How does a small antibody domain grip a surface where greasy side chains lie among charged ones? Burying hydrocarbon is usually favorable, but burying a charge without a partner is costly. That is the problem posed by this largely helical site on an LTXXQ motif family protein from Noviherbaspirillum humi.

The target's sequence is: MHPVFRALHVSDMQREQIQNIGRNQAARLNDLYRTLASAKTALAALTRNGQFHDTQAKPHTDRLGAAMAEIALVRARSESEVIALLTPQQRQRLDQLRRQGTLDPATSIE

Our starting binder is this nanobody: DVQLQASGGGSVQAGGSLRLSCVASQNILMLFKMGWYRQVPGSQRERVALINDFNTFYAGSVEGRFTISRDNAKNSIYLQMNNLKPEDSAVYYCRAIFLLWYWGQGTQVTVSS

Numbering runs sequentially along each chain, without an antibody scheme. All structures here are computer models, and the effects on binding are predicted from them, with nothing measured. Each step makes one or more swaps in the binder and is compared with the parent, the best design so far.

Does Phe98Ala, in CDR3, hurt binding? Yes, it is predicted to hurt badly. The phenylalanine ring rests against the target's His2, Val4, Phe5 and Ile18, and with alanine no reliable bound arrangement emerges. A methyl group presumably cannot fill this mostly hydrophobic space. The parent stays.

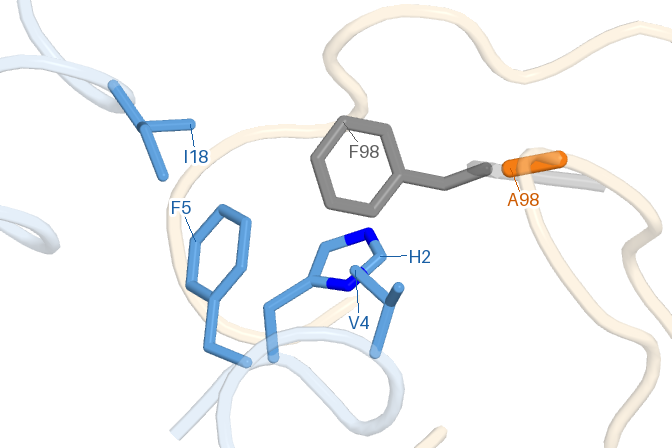
Phe98Ala beside the target's His2, Val4, Phe5 and Ile18, with the old side chain gray, the new one orange and target residues blue. Throughout, dashed lines are the polar contacts of just the one model drawn; some don't hold up in repeat predictions, and the text doesn't count them.

In short, what should we expect from Leu29Pro in CDR1, Phe54Tyr in CDR2 and Leu99Tyr in CDR3? Diminished binding is predicted. Pro29 keeps a backbone hydrogen bond to the target's Arg75, and Tyr54 keeps the old ring's contacts. Tyr99 hydrogen-bonds to the target's Glu79 and Arg98 but gives up leucine's contact with Val4 and Val82, and the binder shifts. Lost hydrophobic fit may outweigh the polar gain, though no swap can be singled out.

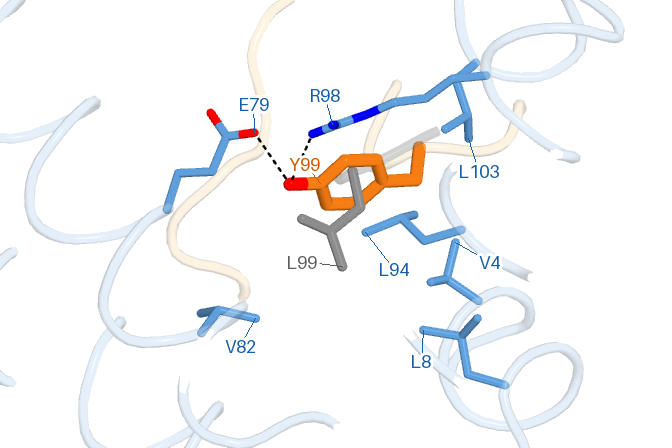
Leu99Tyr among the target's Val4, Glu79, Val82, Leu94 and Arg98.

Would the binder bind better or worse after Ile97Tyr, in CDR3? Better, the prediction says. Isoleucine has no lasting contact with the target, while tyrosine just grazes its Glu79 and Arg98. A hydroxyl-tipped ring plausibly suits those charged neighbors, but so light a touch hardly explains the gain. Tyr97 joins the parent.

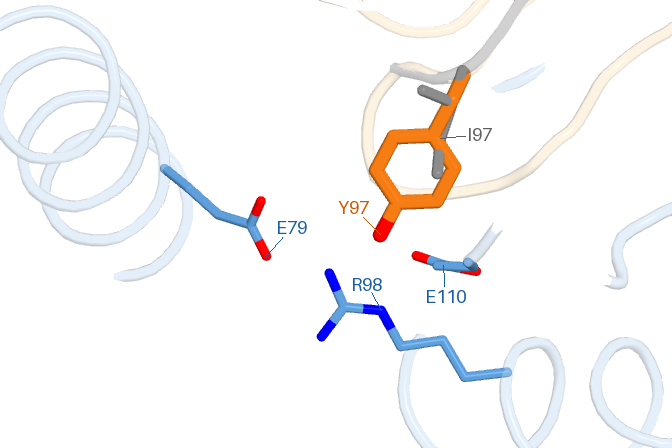
Ile97Tyr near the target's Glu79 and Arg98.

Is Trp101Tyr, further along CDR3, an upgrade? Yes, a predicted upgrade. In this parent the tryptophan finds no consistent partner. Tyrosine lies against the target's Thr102, and its backbone hydrogen-bonds to that of the target's Leu103, so the smaller ring may let the chains approach more closely. In CDR1, a backbone bond to the target's Arg75 passes from Met30 to Ile28. We carry Tyr101 forward.

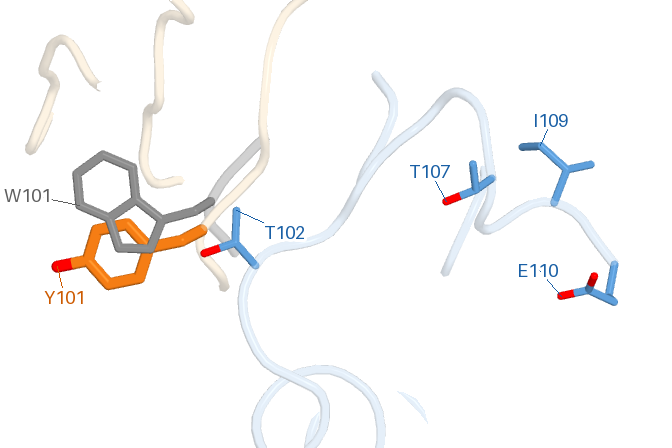
Trp101Tyr with the target's Thr102, Thr107, Ile109 and Glu110.

Does combining Met30Leu in CDR1 with Phe98Trp and Tyr101Thr hurt binding? Yes, severely, by prediction. Leu30 keeps methionine's contact with the target's His2 but loses Phe5. Trp98 trades the target's His2 and Val4 for Val82, and Thr101 loses the hold on the target's Thr102 and Leu103. The binder moves, perhaps because both CDR3 positions are disturbed together. We keep the parent.

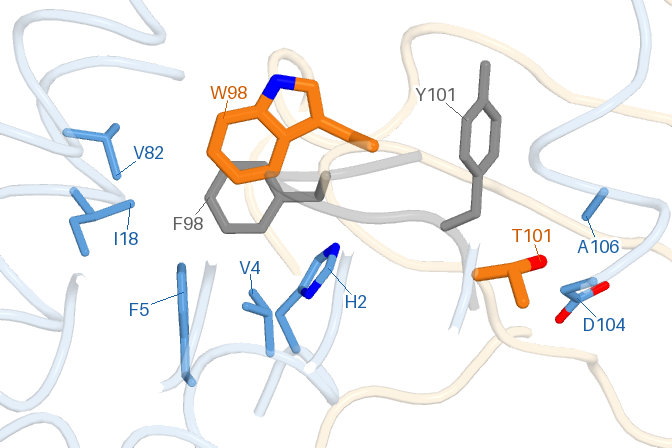
Phe98Trp and Tyr101Thr with the target's His2, Val4, Phe5, Val82, Asp104 and Ala106.

Briefly, what is the expected effect of Tyr101Arg? It is expected to weaken binding. Arginine reaches the target's Thr107, but tyrosine's contact with Thr102 and the backbone bond to Leu103 disappear. The binder's Arg95 also lets go of Thr102. A flexible, charged chain seems a poor substitute for the ring that steadied this region.

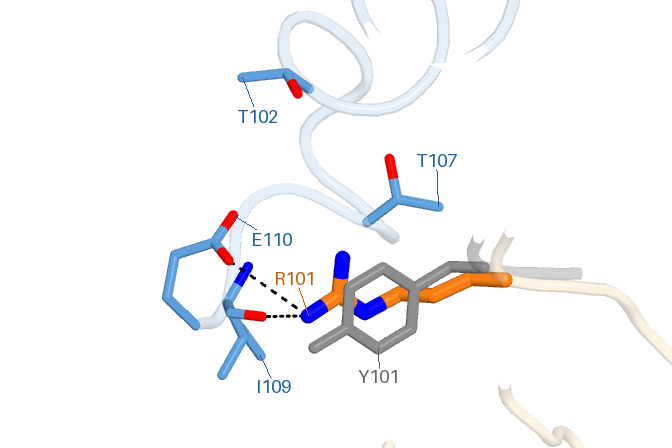
Tyr101Arg near the target's Thr102, Thr107, Ile109 and Glu110.

Would binding be better or worse after Tyr97Phe? Worse, the modelling suggests. In the current parent, Tyr97 leans on the target's Glu79 and hydrogen-bonds to it, whereas phenylalanine makes no stable contact. The binder's Leu99 loses Glu79 too. Since the rings differ only by a hydroxyl, that group probably accounts for tyrosine's advantage, and Tyr97 stays.

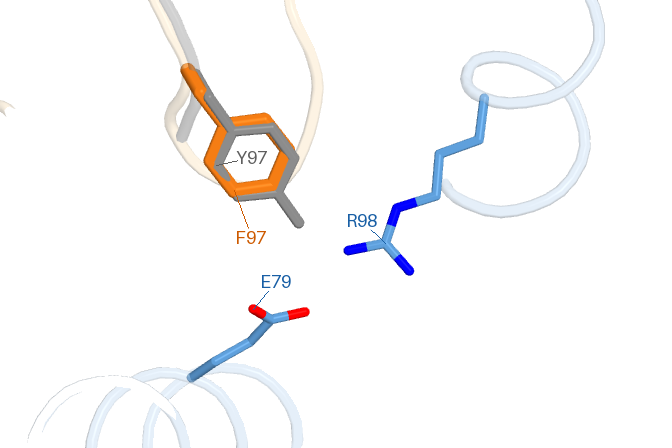
Tyr97Phe beside the target's Glu79 and Arg98.

Is the combination of Asn27Gln in CDR1, Asp53Glu in CDR2 and Tyr101Phe an upgrade? No, it is a steep predicted downgrade. Position 27 only brushes the target either way. Glu53 keeps the salt bridge to the target's Arg75 but loses aspartate's hydrogen bond to Tyr33, while Phe101 loses its hold on the target and the binder shifts. Conservative swaps can evidently add up to a different geometry, though we cannot apportion the blame.

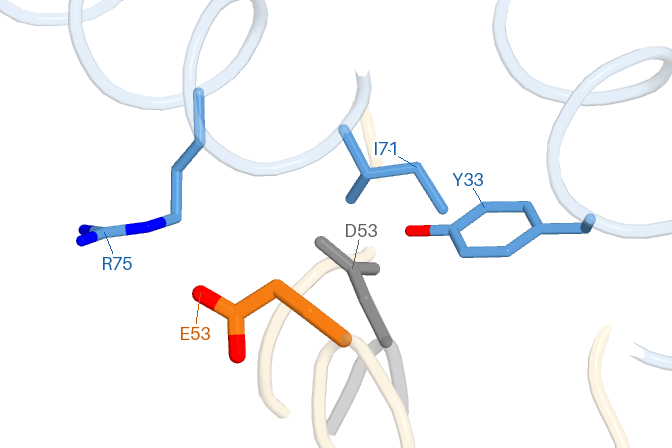
Asp53Glu with the target's Tyr33, Ile71 and Arg75.

Does Phe98Trp hurt binding on its own? Yes, weaker binding is predicted. Tryptophan still meets the target's Val4 and Phe5 and adds Ile18, but it leaves His2. The binder repositions, and its Ile28 comes away from the target's Gly22, Ala26 and Leu29. The double ring may be too bulky to fit without moving its neighbors.

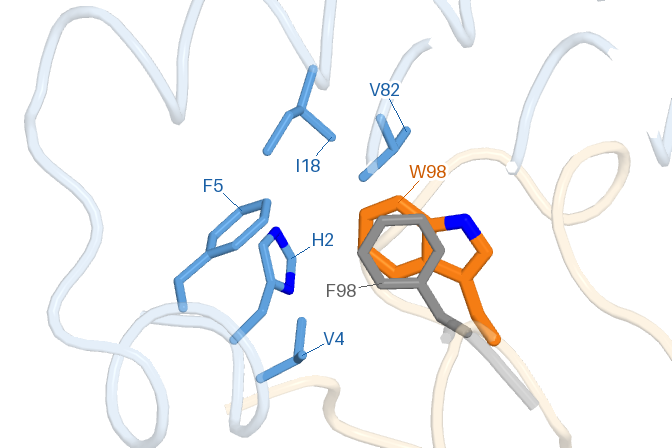
Phe98Trp among the target's His2, Val4, Phe5, Ile18 and Val82.

What should Asn27Asp, Tyr97Lys and Leu99His do together? They are expected to diminish binding greatly. No dependable complex is modelled, so we can only reason from what is replaced. Asn27 is peripheral, but Tyr97 bonds to the target's Glu79, and Leu99 nestles among its Val4, Val82, Ile83 and Leu94. A polar histidine is a plausible misfit in that greasy patch.

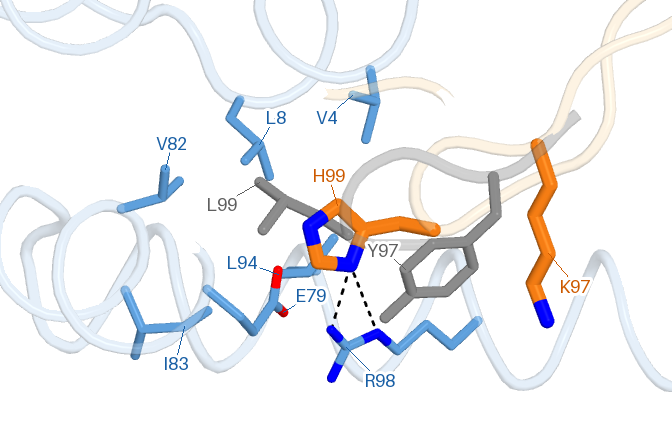
Leu99His and Tyr97Lys with the target's Val4, Glu79, Val82, Leu94 and Arg98.

Would the binder do better or worse with Phe54Tyr alone? Neither, as predicted binding is similar. Both rings sit against the target's Met68 and Ile71, with a backbone hydrogen bond to Lys40, and tyrosine also touches Leu36. The hydroxyl seems tolerated but finds no bonding partner. The parent keeps Phe54.

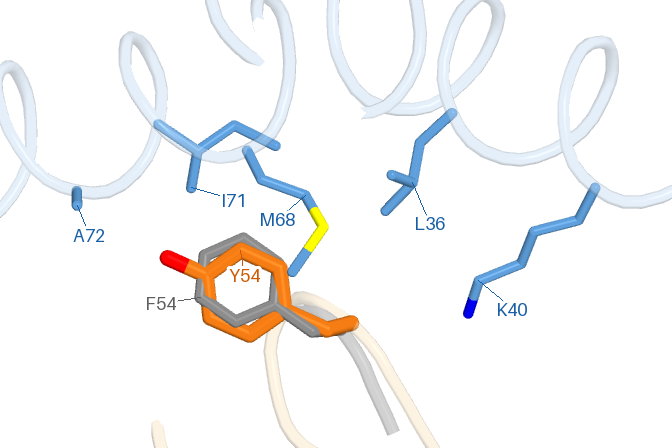
Phe54Tyr beside the target's Leu36, Lys40, Met68 and Ile71.

Is Arg95Gly, at the base of CDR3, an upgrade? No, the prediction is a major downgrade. Arginine touches and hydrogen-bonds to the target's Thr102, which glycine cannot reach. The binder's Tyr97 also loses the target's Glu79, and Leu99 loses Leu94. Losses spreading this far suggest that arginine supports the loop's shape, which flexible glycine may loosen.

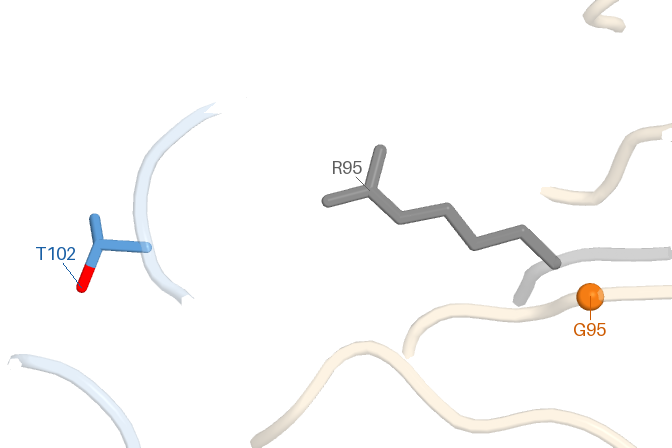
Arg95Gly next to the target's Thr102.

Do Asn27Tyr, Met30Thr and Asp53Lys together hurt binding? Yes, the predicted damage is large, and no credible docking remains. Met30 had rested on the target's His2 and Phe5, and Asp53 had paired with its Arg75 and Tyr33. Lysine would put a positive charge beside that arginine, with the binder's Arg70 also nearby in the starting model. Repulsion is a likely suspect, although the other swaps may contribute.

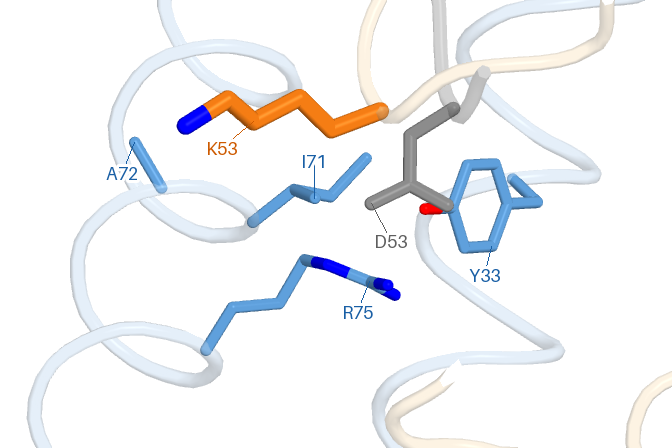
Asp53Lys with the target's Tyr33, Ile71 and Arg75.

What is the short answer for Leu29Phe with Phe98Asn and Tyr102Phe in CDR3? They are expected to reduce binding. Phe29 spreads over the target's Gln25, Glu79 and Val82 as the binder shifts. Asn98 hydrogen-bonds to the target's His2 but abandons Val4 and Phe5, while Phe102 loses tyrosine's hydrogen bond to His2 and its contact with Pro3, Val4 and Leu103. The gains apparently fail to repay the thinner coverage of the target's N-terminus.

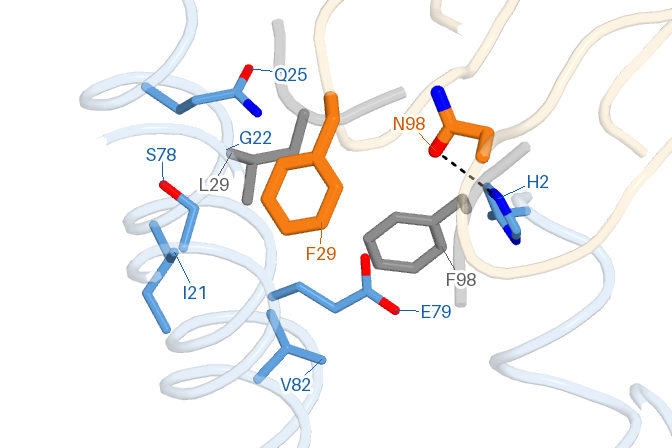
Leu29Phe and Phe98Asn with the target's His2, Gly22, Gln25, Glu79 and Val82.

Would binding be better or worse after Phe54Gly, Phe98Asp and Leu100Pro? Far worse, by prediction, with no trustworthy bound model. Phe54 had covered the target's Met68 and Ile71, Phe98 its Val4 and Phe5, and Leu100, in CDR3, its Leu94 and Leu97. Glycine removes a ring, aspartate brings charge to an oily surface, and proline constrains the backbone. Any of these could be costly.

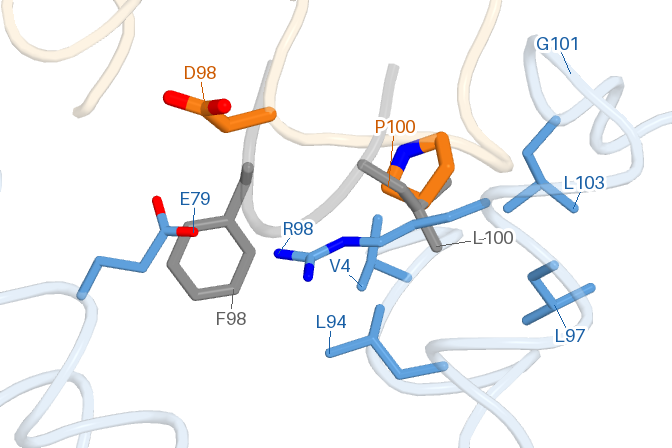
Phe98Asp and Leu100Pro, with the variant laid onto the parent's pose, near the target's Val4, Leu94, Leu97 and Arg98.

Is the set Leu29Ala, Met30Tyr and Leu99Phe an upgrade? No, a heavy downgrade is predicted. Ala29 only skims the target where leucine met Ile21, Gly22 and Ser78, and position 30 moves from the target's His2 and Phe5 to Gly22, Gln25 and Ser78. Phe99 keeps the target's Glu79 and Val82 but loses Val4, Ile83, Leu94 and the backbone bond to Arg98. The binder shifts, and a flat ring may fit here less well than branched leucine.

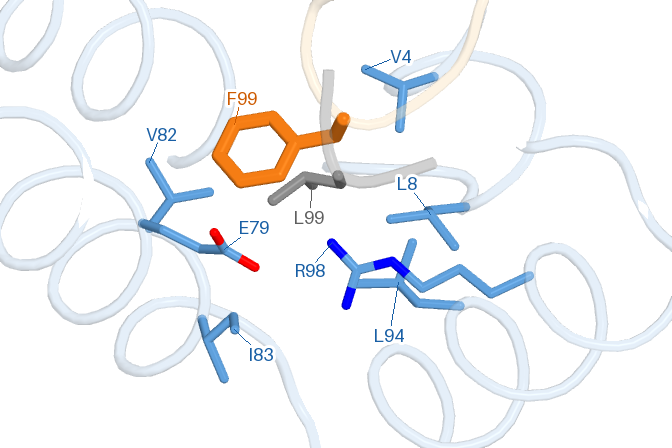
Leu99Phe among the target's Val4, Glu79, Val82, Ile83, Leu94 and Arg98.

Does Ile28Val, in CDR1, hurt binding? No, predicted binding is essentially unchanged. Valine preserves the contacts with the target's Gly22, Ala26 and Leu29, along with the backbone bond to Arg75. Isoleucine's extra carbon appears dispensable, but removing it brings no clear benefit, so Ile28 remains.

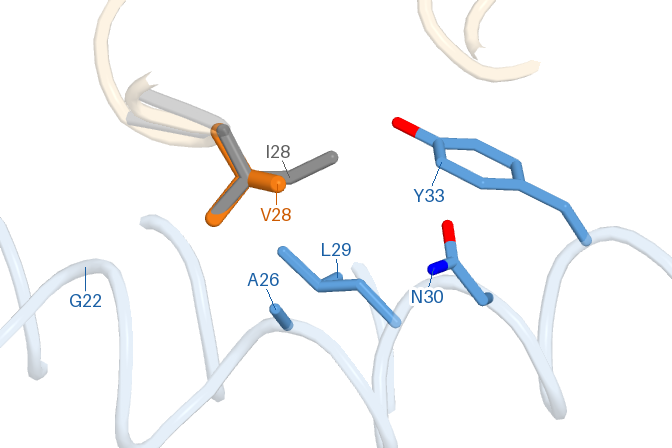
Ile28Val beside the target's Gly22, Ala26 and Leu29.

Put briefly, what is the expected effect of Met30Leu and Phe32Lys in CDR1, together with Phe98Tyr? They are expected to enhance binding. Position 30 leaves the target's His2 and Phe5 for Gly22, Gln25 and Ala26. Lys32 lies along the target's Arg75 as phenylalanine did, despite the like charge, and Tyr98 keeps the target's His2 and Phe5 while exchanging Val4 for Ile18. The binder's Leu29 takes over from Ile28 against the target's Leu29. A better-seated CDR1 may explain the gain, but the credit belongs to the set, and all three swaps are kept.

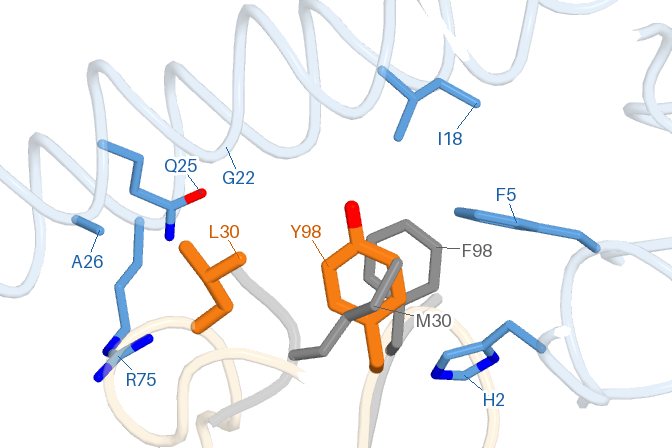
Phe98Tyr and Met30Leu with the target's His2, Phe5, Ile18, Gly22, Gln25 and Ala26.

This is the best design overall. It carries Met30Leu, Phe32Lys, Ile97Tyr, Phe98Tyr and Trp101Tyr, and it is predicted to bind far better than the start, with a confidently modelled interface.

Its sequence is: DVQLQASGGGSVQAGGSLRLSCVASQNILLLKKMGWYRQVPGSQRERVALINDFNTFYAGSVEGRFTISRDNAKNSIYLQMNNLKPEDSAVYYCRAYYLLYYWGQGTQVTVSS

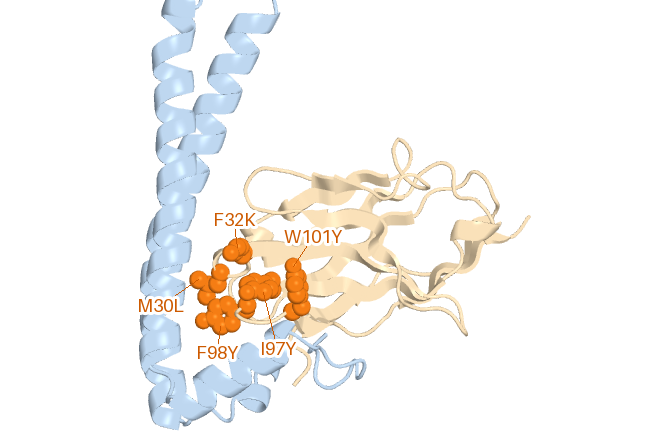
The final complex, with the target pale blue, the binder pale orange and side chains that differ from the start as orange spheres.

So what does this target want? The predictions favor a hydrophobic CDR3 with well-placed hydroxyls. Binder position 98 suits a single aromatic ring against the target's His2, Phe5 and Ile18. Leucines at 99 and 100 cover the target's Val4, Val82, Leu94 and Leu97, and Tyr102 bonds to its His2, though these three were changed only in combinations. Tyrosine is preferred at binder position 97, near the target's Glu79 and Arg98. Tyr101 and Arg95 are also favored, although neither holds a steady target contact in the final model.

Elsewhere, the favored design pairs the binder's Asp53 with the target's Arg75 and Tyr33, and lays a ring at 54, where phenylalanine and tyrosine fare alike, over the target's Met68 and Ile71. Its leucines at 29 and 30 rest along the helical stretch from the target's Gly22 to Tyr33.

The predictions argue against alanine or tryptophan at binder position 98, glycine at 95, phenylalanine at 97 and arginine at 101. Less certainly, since the evidence comes from combined swaps, they discourage reversing the charge at 53, or putting polar groups or larger rings in place of Leu99.